A glutamine on one strand of the bacterial large ribosomal subunit protein bL21 offered a binder both its backbone and its side chain for hydrogen bonding. A 122-residue nanobody engaged both, while also covering a neighboring hydrophobic patch. All structures and binding effects described here came from computation, not experiment.

Target sequence: MLSENFAVIRVKGKQYKVAKGDIIFIDKTEEKKIEPEVLLLAKDNKIEVGNPLLPKSKVSVKILEEIVKGEKIHILKYKAKSRYRKKIGFRPLYTKLQIENIA

Starting nanobody: QVQLVESGGGMVQPGGSLRLSCAASGFTSGFSLMSWVRRAPGKGPEWVSTIHLDDGITYYADSVKGRFTISRDNAKNTLYLQMNSLKPEDTALYYCARFLLNYITHETGWYWGQGTQVTVSS

This is the structural model for those sequences.
Amino acid sequence: MLSENFAVIRVKGKQYKVAKGDIIFIDKTEEKKIEPEVLLLAKDNKIEVGNPLLPKSKVSVKILEEIVKGEKIHILKYKAKSRYRKKIGFRPLYTKLQIENIA
Amino acid sequence: QVQLVESGGGMVQPGGSLRLSCAASGFTSGFSLMSWVRRAPGKGPEWVSTIHLDDGITYYADSVKGRFTISRDNAKNTLYLQMNSLKPEDTALYYCARFLLNYITHETGWYWGQGTQVTVSS
């Protein structure tokens, strides 16, 4: 089995384990350029760990879709002085990215 | 609560062998790596070896390739480092470390043990 290069990146405060060609979904953003921070890099059968970041390492991404709707989530609301219930449907929004390169 | 406890260190002559153990507890899911990191006297931390817990793929520093073997017993939540052909430069405090990434919250954490001393001298 051949080992594969991967990284752990941080984008908008959340972390993802990624390899070249992977698709990830991050919280919706209108930013035109996304520059992930690299926390950990597995490359050439070696592991590098950031403290907390690896500033010389680079992971490039391409925006495939700016807005993607997630699965519908139902939220129940109650009024304080009645037994009324209201069900509200909601779909979280994401930006779809593809990992282009891990250096 | 994640806990890591190392054992198996000791004094050994050059060319000898030791097996380090790291008992792990207190975590359940997500992307996980377990590593050995060593700190020689007067030096900063040096990465030794890593294993990816789900697929068993292993990684080694060039300085230990062919001499050290990382492995894990998933049933016992225990990480091992088999160290053969030991050299005086392998003398260090050896730490077990675990990296976790929660797939749902997208949060990460590193967890460290207290270390076990390995001394290689005649």

Residues are numbered sequentially along each chain, not by an antibody scheme. The glutamine, target Q15, was held by H106 and T108 of the binder's CDR3, while binder F31, L33, F99 and W110 lay over target F6, V8, L40 and V49. Each mutant was made from, and compared with, the best design so far, called the baseline.

## Mutant T105W

Compared with the baseline, the binder carrying T105W showed a predicted loss of affinity. This CDR3 threonine had only grazed target K14, and with tryptophan the complex could not be modelled reliably. The loop may have lacked room for an indole, but so faint a contact explained little.

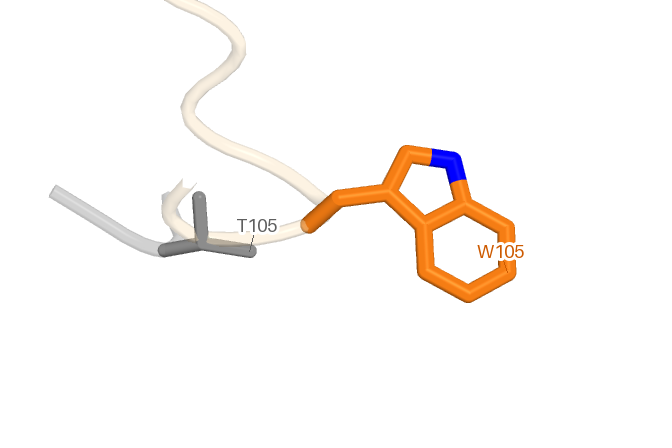
T105W laid onto the baseline pose, with the old side chain gray and the new one orange; target residues, blue in other close-ups, are too distant to be drawn. Each close-up shows one of several predicted models, with close polar atoms joined by dashes; the description keeps to bonds found in a majority of the models.

## Mutant E107G

When E107G was tried, modelled binding dropped. The CDR3 glutamate had made only glancing contact with target Q15, yet the mutant had no dependable pose. Because glycine frees the backbone, it may have loosened the loop between binder H106 and T108, both hydrogen bonded to that glutamine.

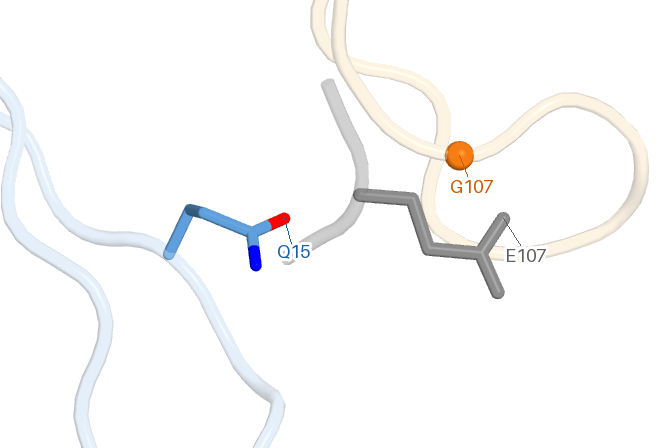
E107G laid onto the baseline pose, beside target Q15.

## Mutant Y59W/L101I

Predicted affinity after Y59W/L101I stood below that of the baseline. Y59 in CDR2 had rested on target N45 and I47, and L101 in CDR3 had lain along target Q15, Y16 and K17. A larger ring or a branch nearer the backbone could have disturbed the fit, but no trustworthy structure emerged and this mutant could not separate the two effects.

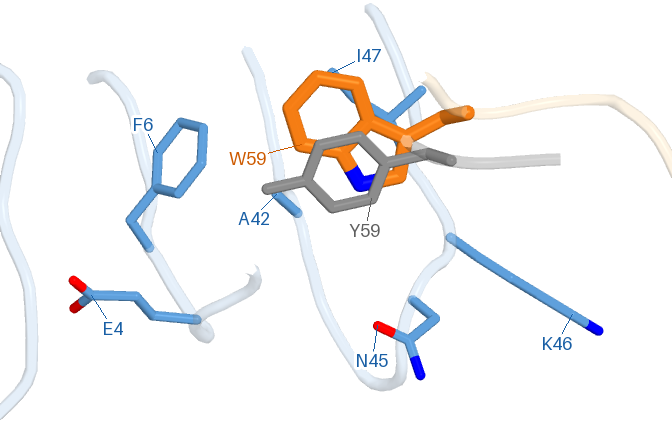
The Y59W substitution among target E4, F6, A42, N45, K46 and I47.

## Mutant T108S

The complex bearing T108S was predicted to be far tighter than the baseline complex. In CDR3, threonine had pressed against target Q15 and hydrogen bonded to it through both backbone and side chain. Serine kept only the side-chain bond, so added contacts did not explain the gain. Possibly the hydroxyl was useful while the methyl group crowded the site. T108S was carried forward.

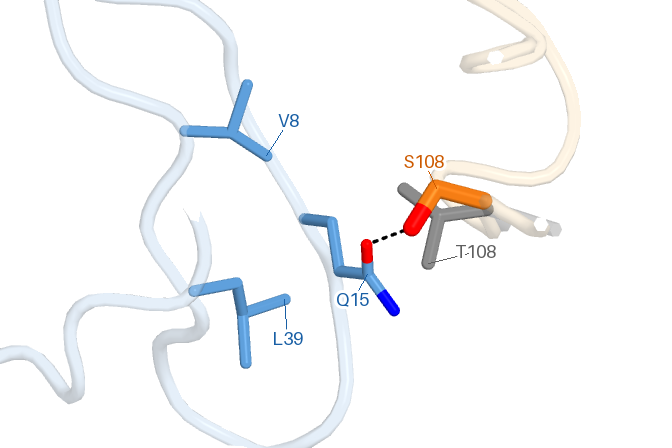
T108S with target V8, Q15 and L39.

## Mutant G109R

Relative to the new baseline, the binder carrying G109R showed a gain in computed affinity. Neither residue at this CDR3 position made lasting contact with the target. Replacing glycine may have restrained the loop, although the contacts offered no evidence for this. The substitution was retained.

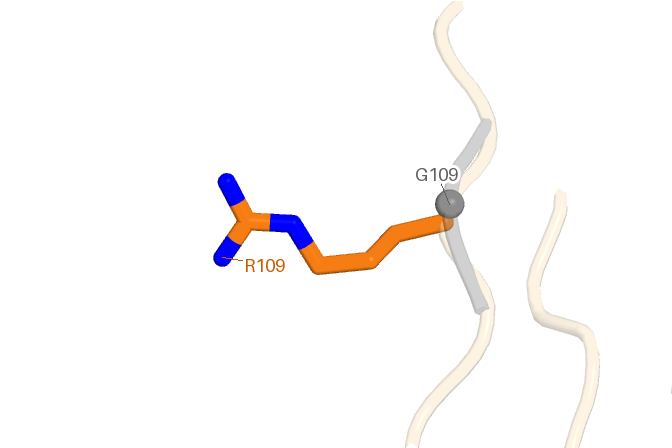
G109R, with no target residue near enough to be drawn.

## Mutant H52N

With H52N, predicted binding rose. The CDR2 histidine had no stable partner on the target, and asparagine merely brushed target F6. A compact amide may have fitted more easily than an imidazole ring, but that light touch hardly accounted for the result. This mutant became the baseline.

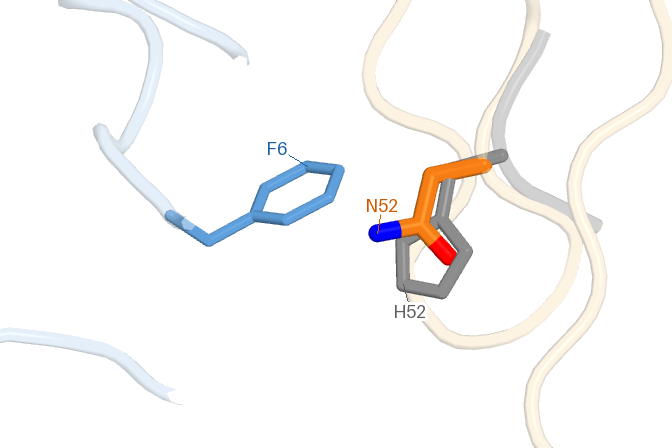
H52N beside target F6.

## Mutant S108I

Computed affinity after S108I fell below that of the baseline. Isoleucine gave up the serine's side-chain hydrogen bond to target Q15 and restored the packing and backbone bond seen with threonine. Target L40 also changed partners, from binder F99 to W110. Both beta-branched residues had now fared worse than serine, suggesting a preference for a small, polar side chain. Serine stayed.

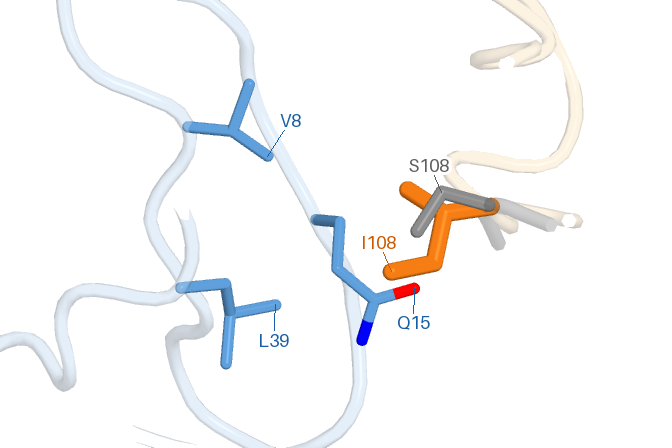
S108I with target V8, Q15 and L39.

## Mutant F31T/F99M

The complex formed with F31T/F99M was expected to be far looser than that of the baseline. F31 in CDR1 had leaned on target F6 and K17, whereas threonine held no steady contact. F99 in CDR3 had covered target V8 and L40, whereas methionine lay against target K17.

The whole binder shifted. Its framework residues R39 and P45 reached target N51, with P45 also meeting target V49, while binder L33 and T50 left target L40 and I47, respectively. The two rings may have held the nanobody in register on the hydrophobic patch, though their separate shares were unresolved.

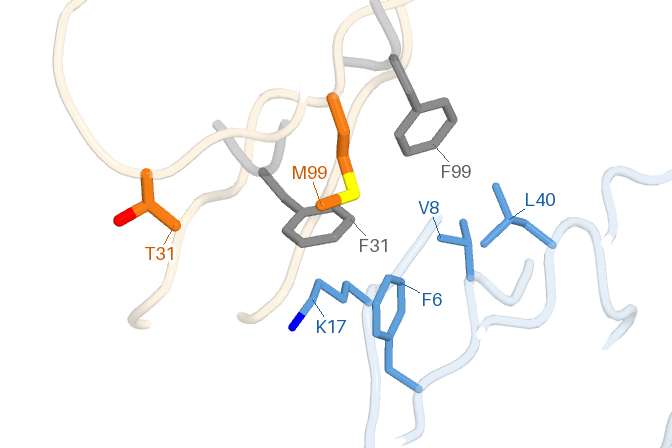
F31T/F99M with target F6, V8, K17 and L40.

## Mutant T50P/D55N

In comparison to the baseline, the binder carrying T50P/D55N gained predicted affinity. Both positions lay in CDR2. Proline sat against target I47 as threonine had. D55 had placed a negative charge near target E4, and the neutral asparagine hydrogen bonded to that glutamate instead, as binder N52 now did too.

Elsewhere, binder F31 reached target V8, framework W47 traded target K46 for V49, and binder L33 lost target F6 and L40. Turning repulsion into a hydrogen bond was a plausible reason for the gain, but neither substitution was tested alone. Both were carried forward.

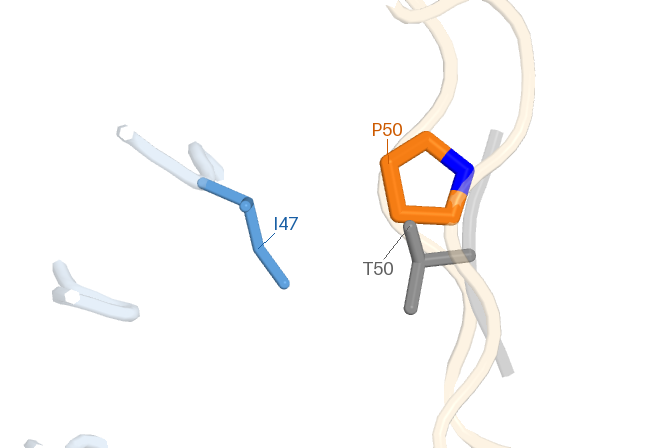
The T50P substitution beside target I47.

## Mutant F31M/Y59Q

When F31M/Y59Q was tried, modelled binding dropped steeply. Methionine preserved the phenylalanine's contacts with target F6, V8 and K17. Binder Y59 had by now spread across target A42, N45, K46 and I47 and hydrogen bonded to E4; glutamine only lay against K46 and bonded to the backbone of I47. Binder N52 also lost its bond to target E4. The shrunken footprint pointed toward position 59, although a cost from methionine could not be excluded.

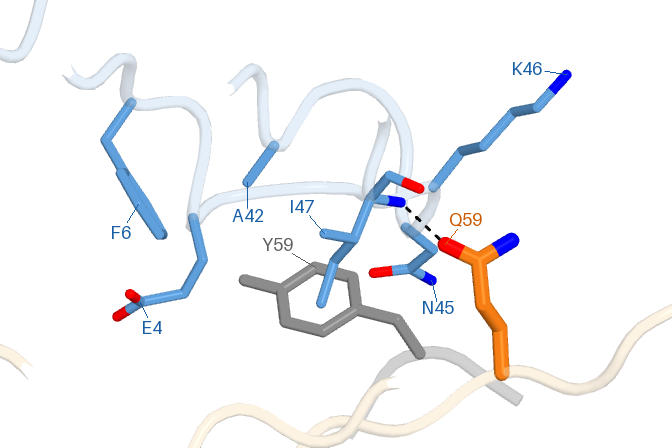
The Y59Q substitution among target E4, F6, A42, N45, K46 and I47.

## Mutant F31L/S108R

Predicted affinity after F31L/S108R stood far below that of the baseline. Binder F31 had covered target F6, V8 and K17, and binder S108 had bonded to target Q15; the mutant's placement was too uncertain to assign new contacts. Leucine lacks a flat aromatic face, and arginine is much longer than serine, so either or both may have spoiled the fit.

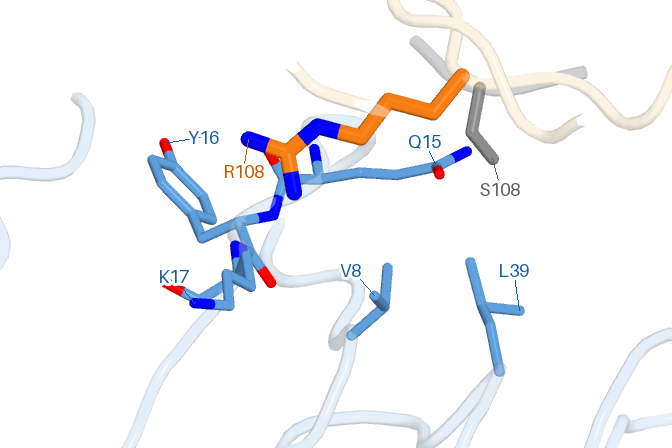
The S108R substitution laid onto the baseline pose, with target V8, Q15, Y16, K17 and L39.

## Mutant F31I/I57A

The complex bearing F31I/I57A was modelled as much looser than the baseline complex. Isoleucine at position 31 kept target K17 but lost F6 and V8. In CDR2, I57 had lain along target L2, S3 and E4, and alanine no longer reached E4. Binder Y59 moved its hydrogen bond from that glutamate's side chain to its backbone, and framework D62 gained a salt bridge with target K46. Reduced packing at the substituted sites probably outweighed any compensation, in unknown proportions.

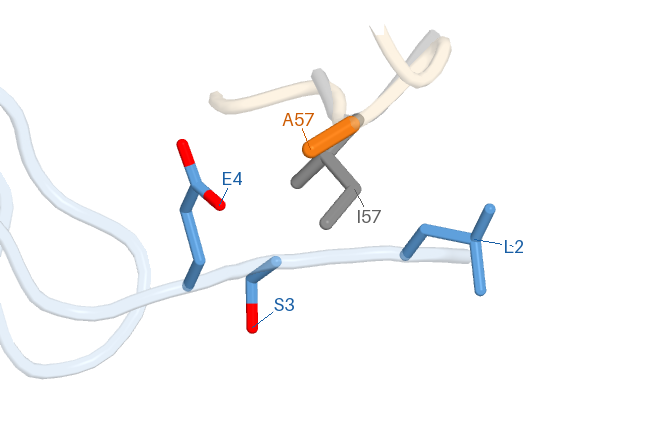
The I57A substitution with target L2, S3 and E4.

## Mutant F99R

Against the baseline, the binder carrying F99R showed a large predicted loss of affinity. The CDR3 phenylalanine had rested on target V8, and no credible pose was found with arginine. Target L39, L40 and V49 nearby were also nonpolar, so a charged group would presumably have shed water without finding a partner.

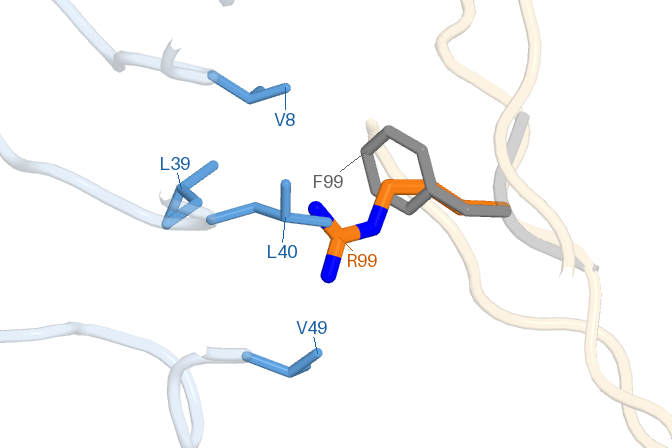
F99R laid onto the baseline pose, with target V8, L39, L40 and V49.

## Mutant Y59W

When Y59W was tried alone, computed binding held about steady. Tryptophan kept the contacts with target A42, N45, K46 and I47, and exchanged the hydrogen bond to E4 for packing against E4 and F6. The broader ring may have made up for the missing hydroxyl. This cast suspicion on L101I in the earlier double mutant, although the baseline had since changed. Tyrosine was kept.

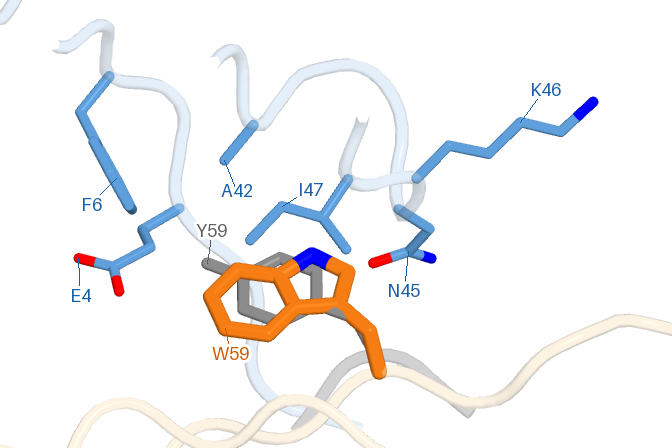
Y59W among target E4, F6, A42, N45, K46 and I47.

## Mutant W110I

Predicted affinity after W110I stood roughly level with that of the baseline. The CDR3 tryptophan had covered target V49, which isoleucine scarcely reached. Meanwhile, binder F99 gained target L40 and binder L101 gained target V8, while binder I57 lost target S3. Repacking by hydrophobic neighbors may have offset the smaller side chain. The substitution was not adopted.

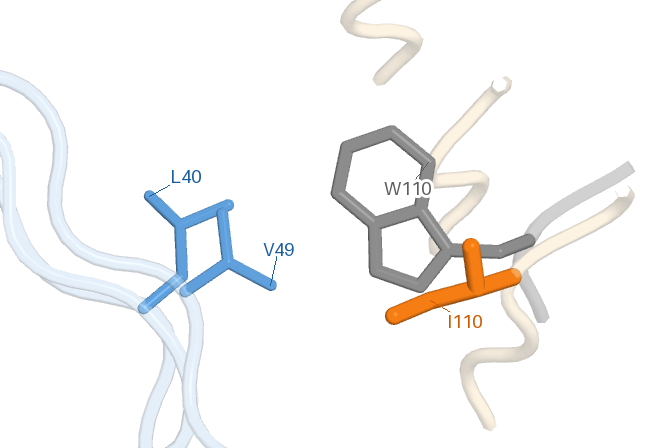
W110I with target L40 and V49.

## Mutant L33H

The complex formed with L33H was predicted to be far looser than that of the baseline. The CDR1 leucine had sat against target I47. Histidine kept that contact, met target F6 and hydrogen bonded to target E4, but its neighbors suffered: binder N55 lost its own bond to E4, and binder F31 and Y59 lost target V8 and A42, respectively. Although binder F99 gained target L40, the polar ring apparently disrupted more than it supplied.

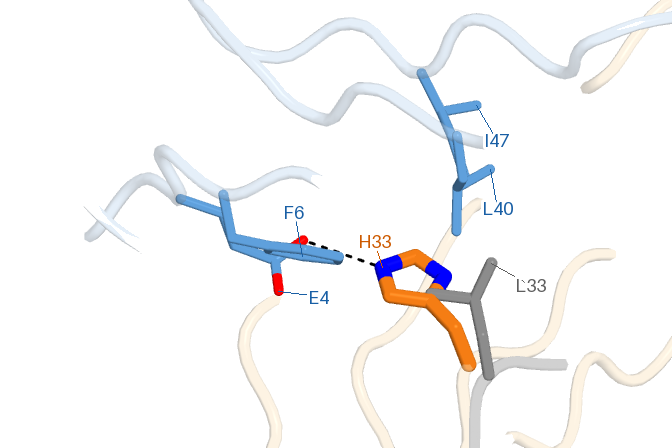
L33H with target E4, F6, L40 and I47.

## Mutant F31Y

Compared with the baseline, the binder carrying F31Y lost computed affinity. Tyrosine stayed against target F6 and K17 but no longer touched V8. Since the only addition was a hydroxyl, the likely cause was that a polar tip kept the CDR1 ring from settling against the valine.

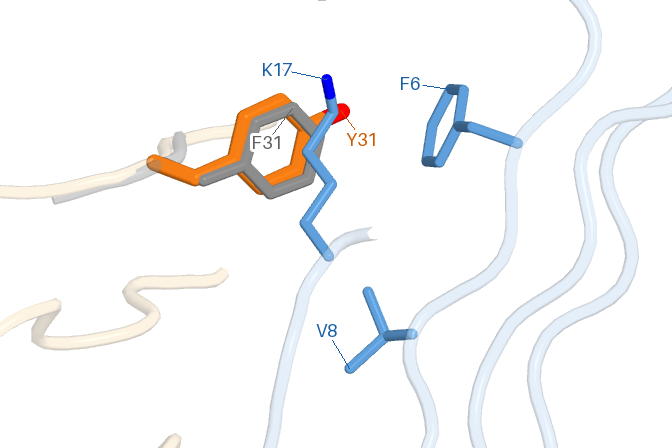
F31Y with target F6, V8 and K17.

## Mutant H106Q

With H106Q, modelled binding was essentially unchanged. Glutamine in CDR3 still lay against target K14 and Y16 and kept the backbone-to-backbone hydrogen bond with Q15, but lost the histidine's other contacts with that residue. Binder D62 gained a salt bridge with target K46, and binder F99 met target L40. The main-chain pairing may have mattered more here than the ring. Histidine was retained.

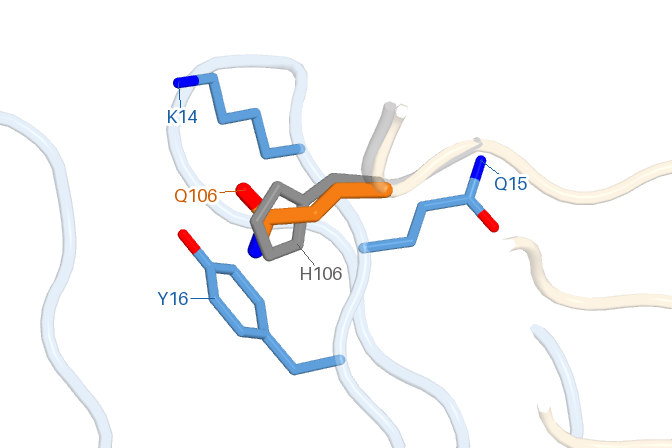
H106Q with target K14, Q15 and Y16.

## The resulting design

The best design was the baseline established by T50P/D55N, carrying T50P/H52N/D55N/T108S/G109R in all. It was predicted to bind far better than the starting nanobody, and its interface was modelled with confidence.

Final sequence: QVQLVESGGGMVQPGGSLRLSCAASGFTSGFSLMSWVRRAPGKGPEWVSPINLDNGITYYADSVKGRFTISRDNAKNTLYLQMNSLKPEDTALYYCARFLLNYITHESRWYWGQGTQVTVSS

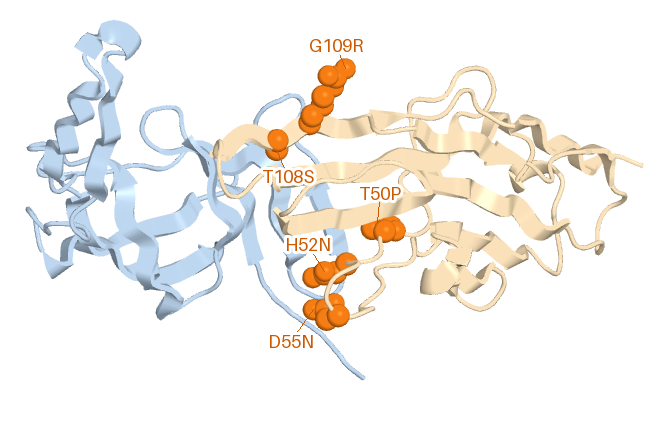
The whole final complex, with the target pale blue, the binder pale orange and the side chains that differ from the start as orange spheres.

## What the target asked of a binder

Over target F6 and V8, the predictions favored nonpolar aromatic rings, supplied by binder F31 and F99. Even tyrosine was costly at position 31, and every double mutant that removed this ring fared far worse. Against target I47, they favored leucine over histidine at binder position 33, and a broad ring, tyrosine or tryptophan, at 59.

The polar flanks called for different chemistry. Around target E4, the favored design placed neutral hydrogen-bond donors, N52, N55 and Y59, with I57 alongside. Along the strand bearing target Q15, it used L101 for packing, the backbone of position 106 for pairing, and a small serine at 108, the largest predicted gain of the series. Binder position 109 preferred arginine to glycine without steadily touching the target, while 106 and 110 tolerated glutamine and isoleucine, respectively.

The predictions argued against charged or polar groups on the hydrophobic patch, bulk at binder positions 105 and 108, glycine at 107 and, less certainly, a negative charge beside target E4. An added contact was no guarantee of tighter predicted binding, especially when neighboring residues lost theirs.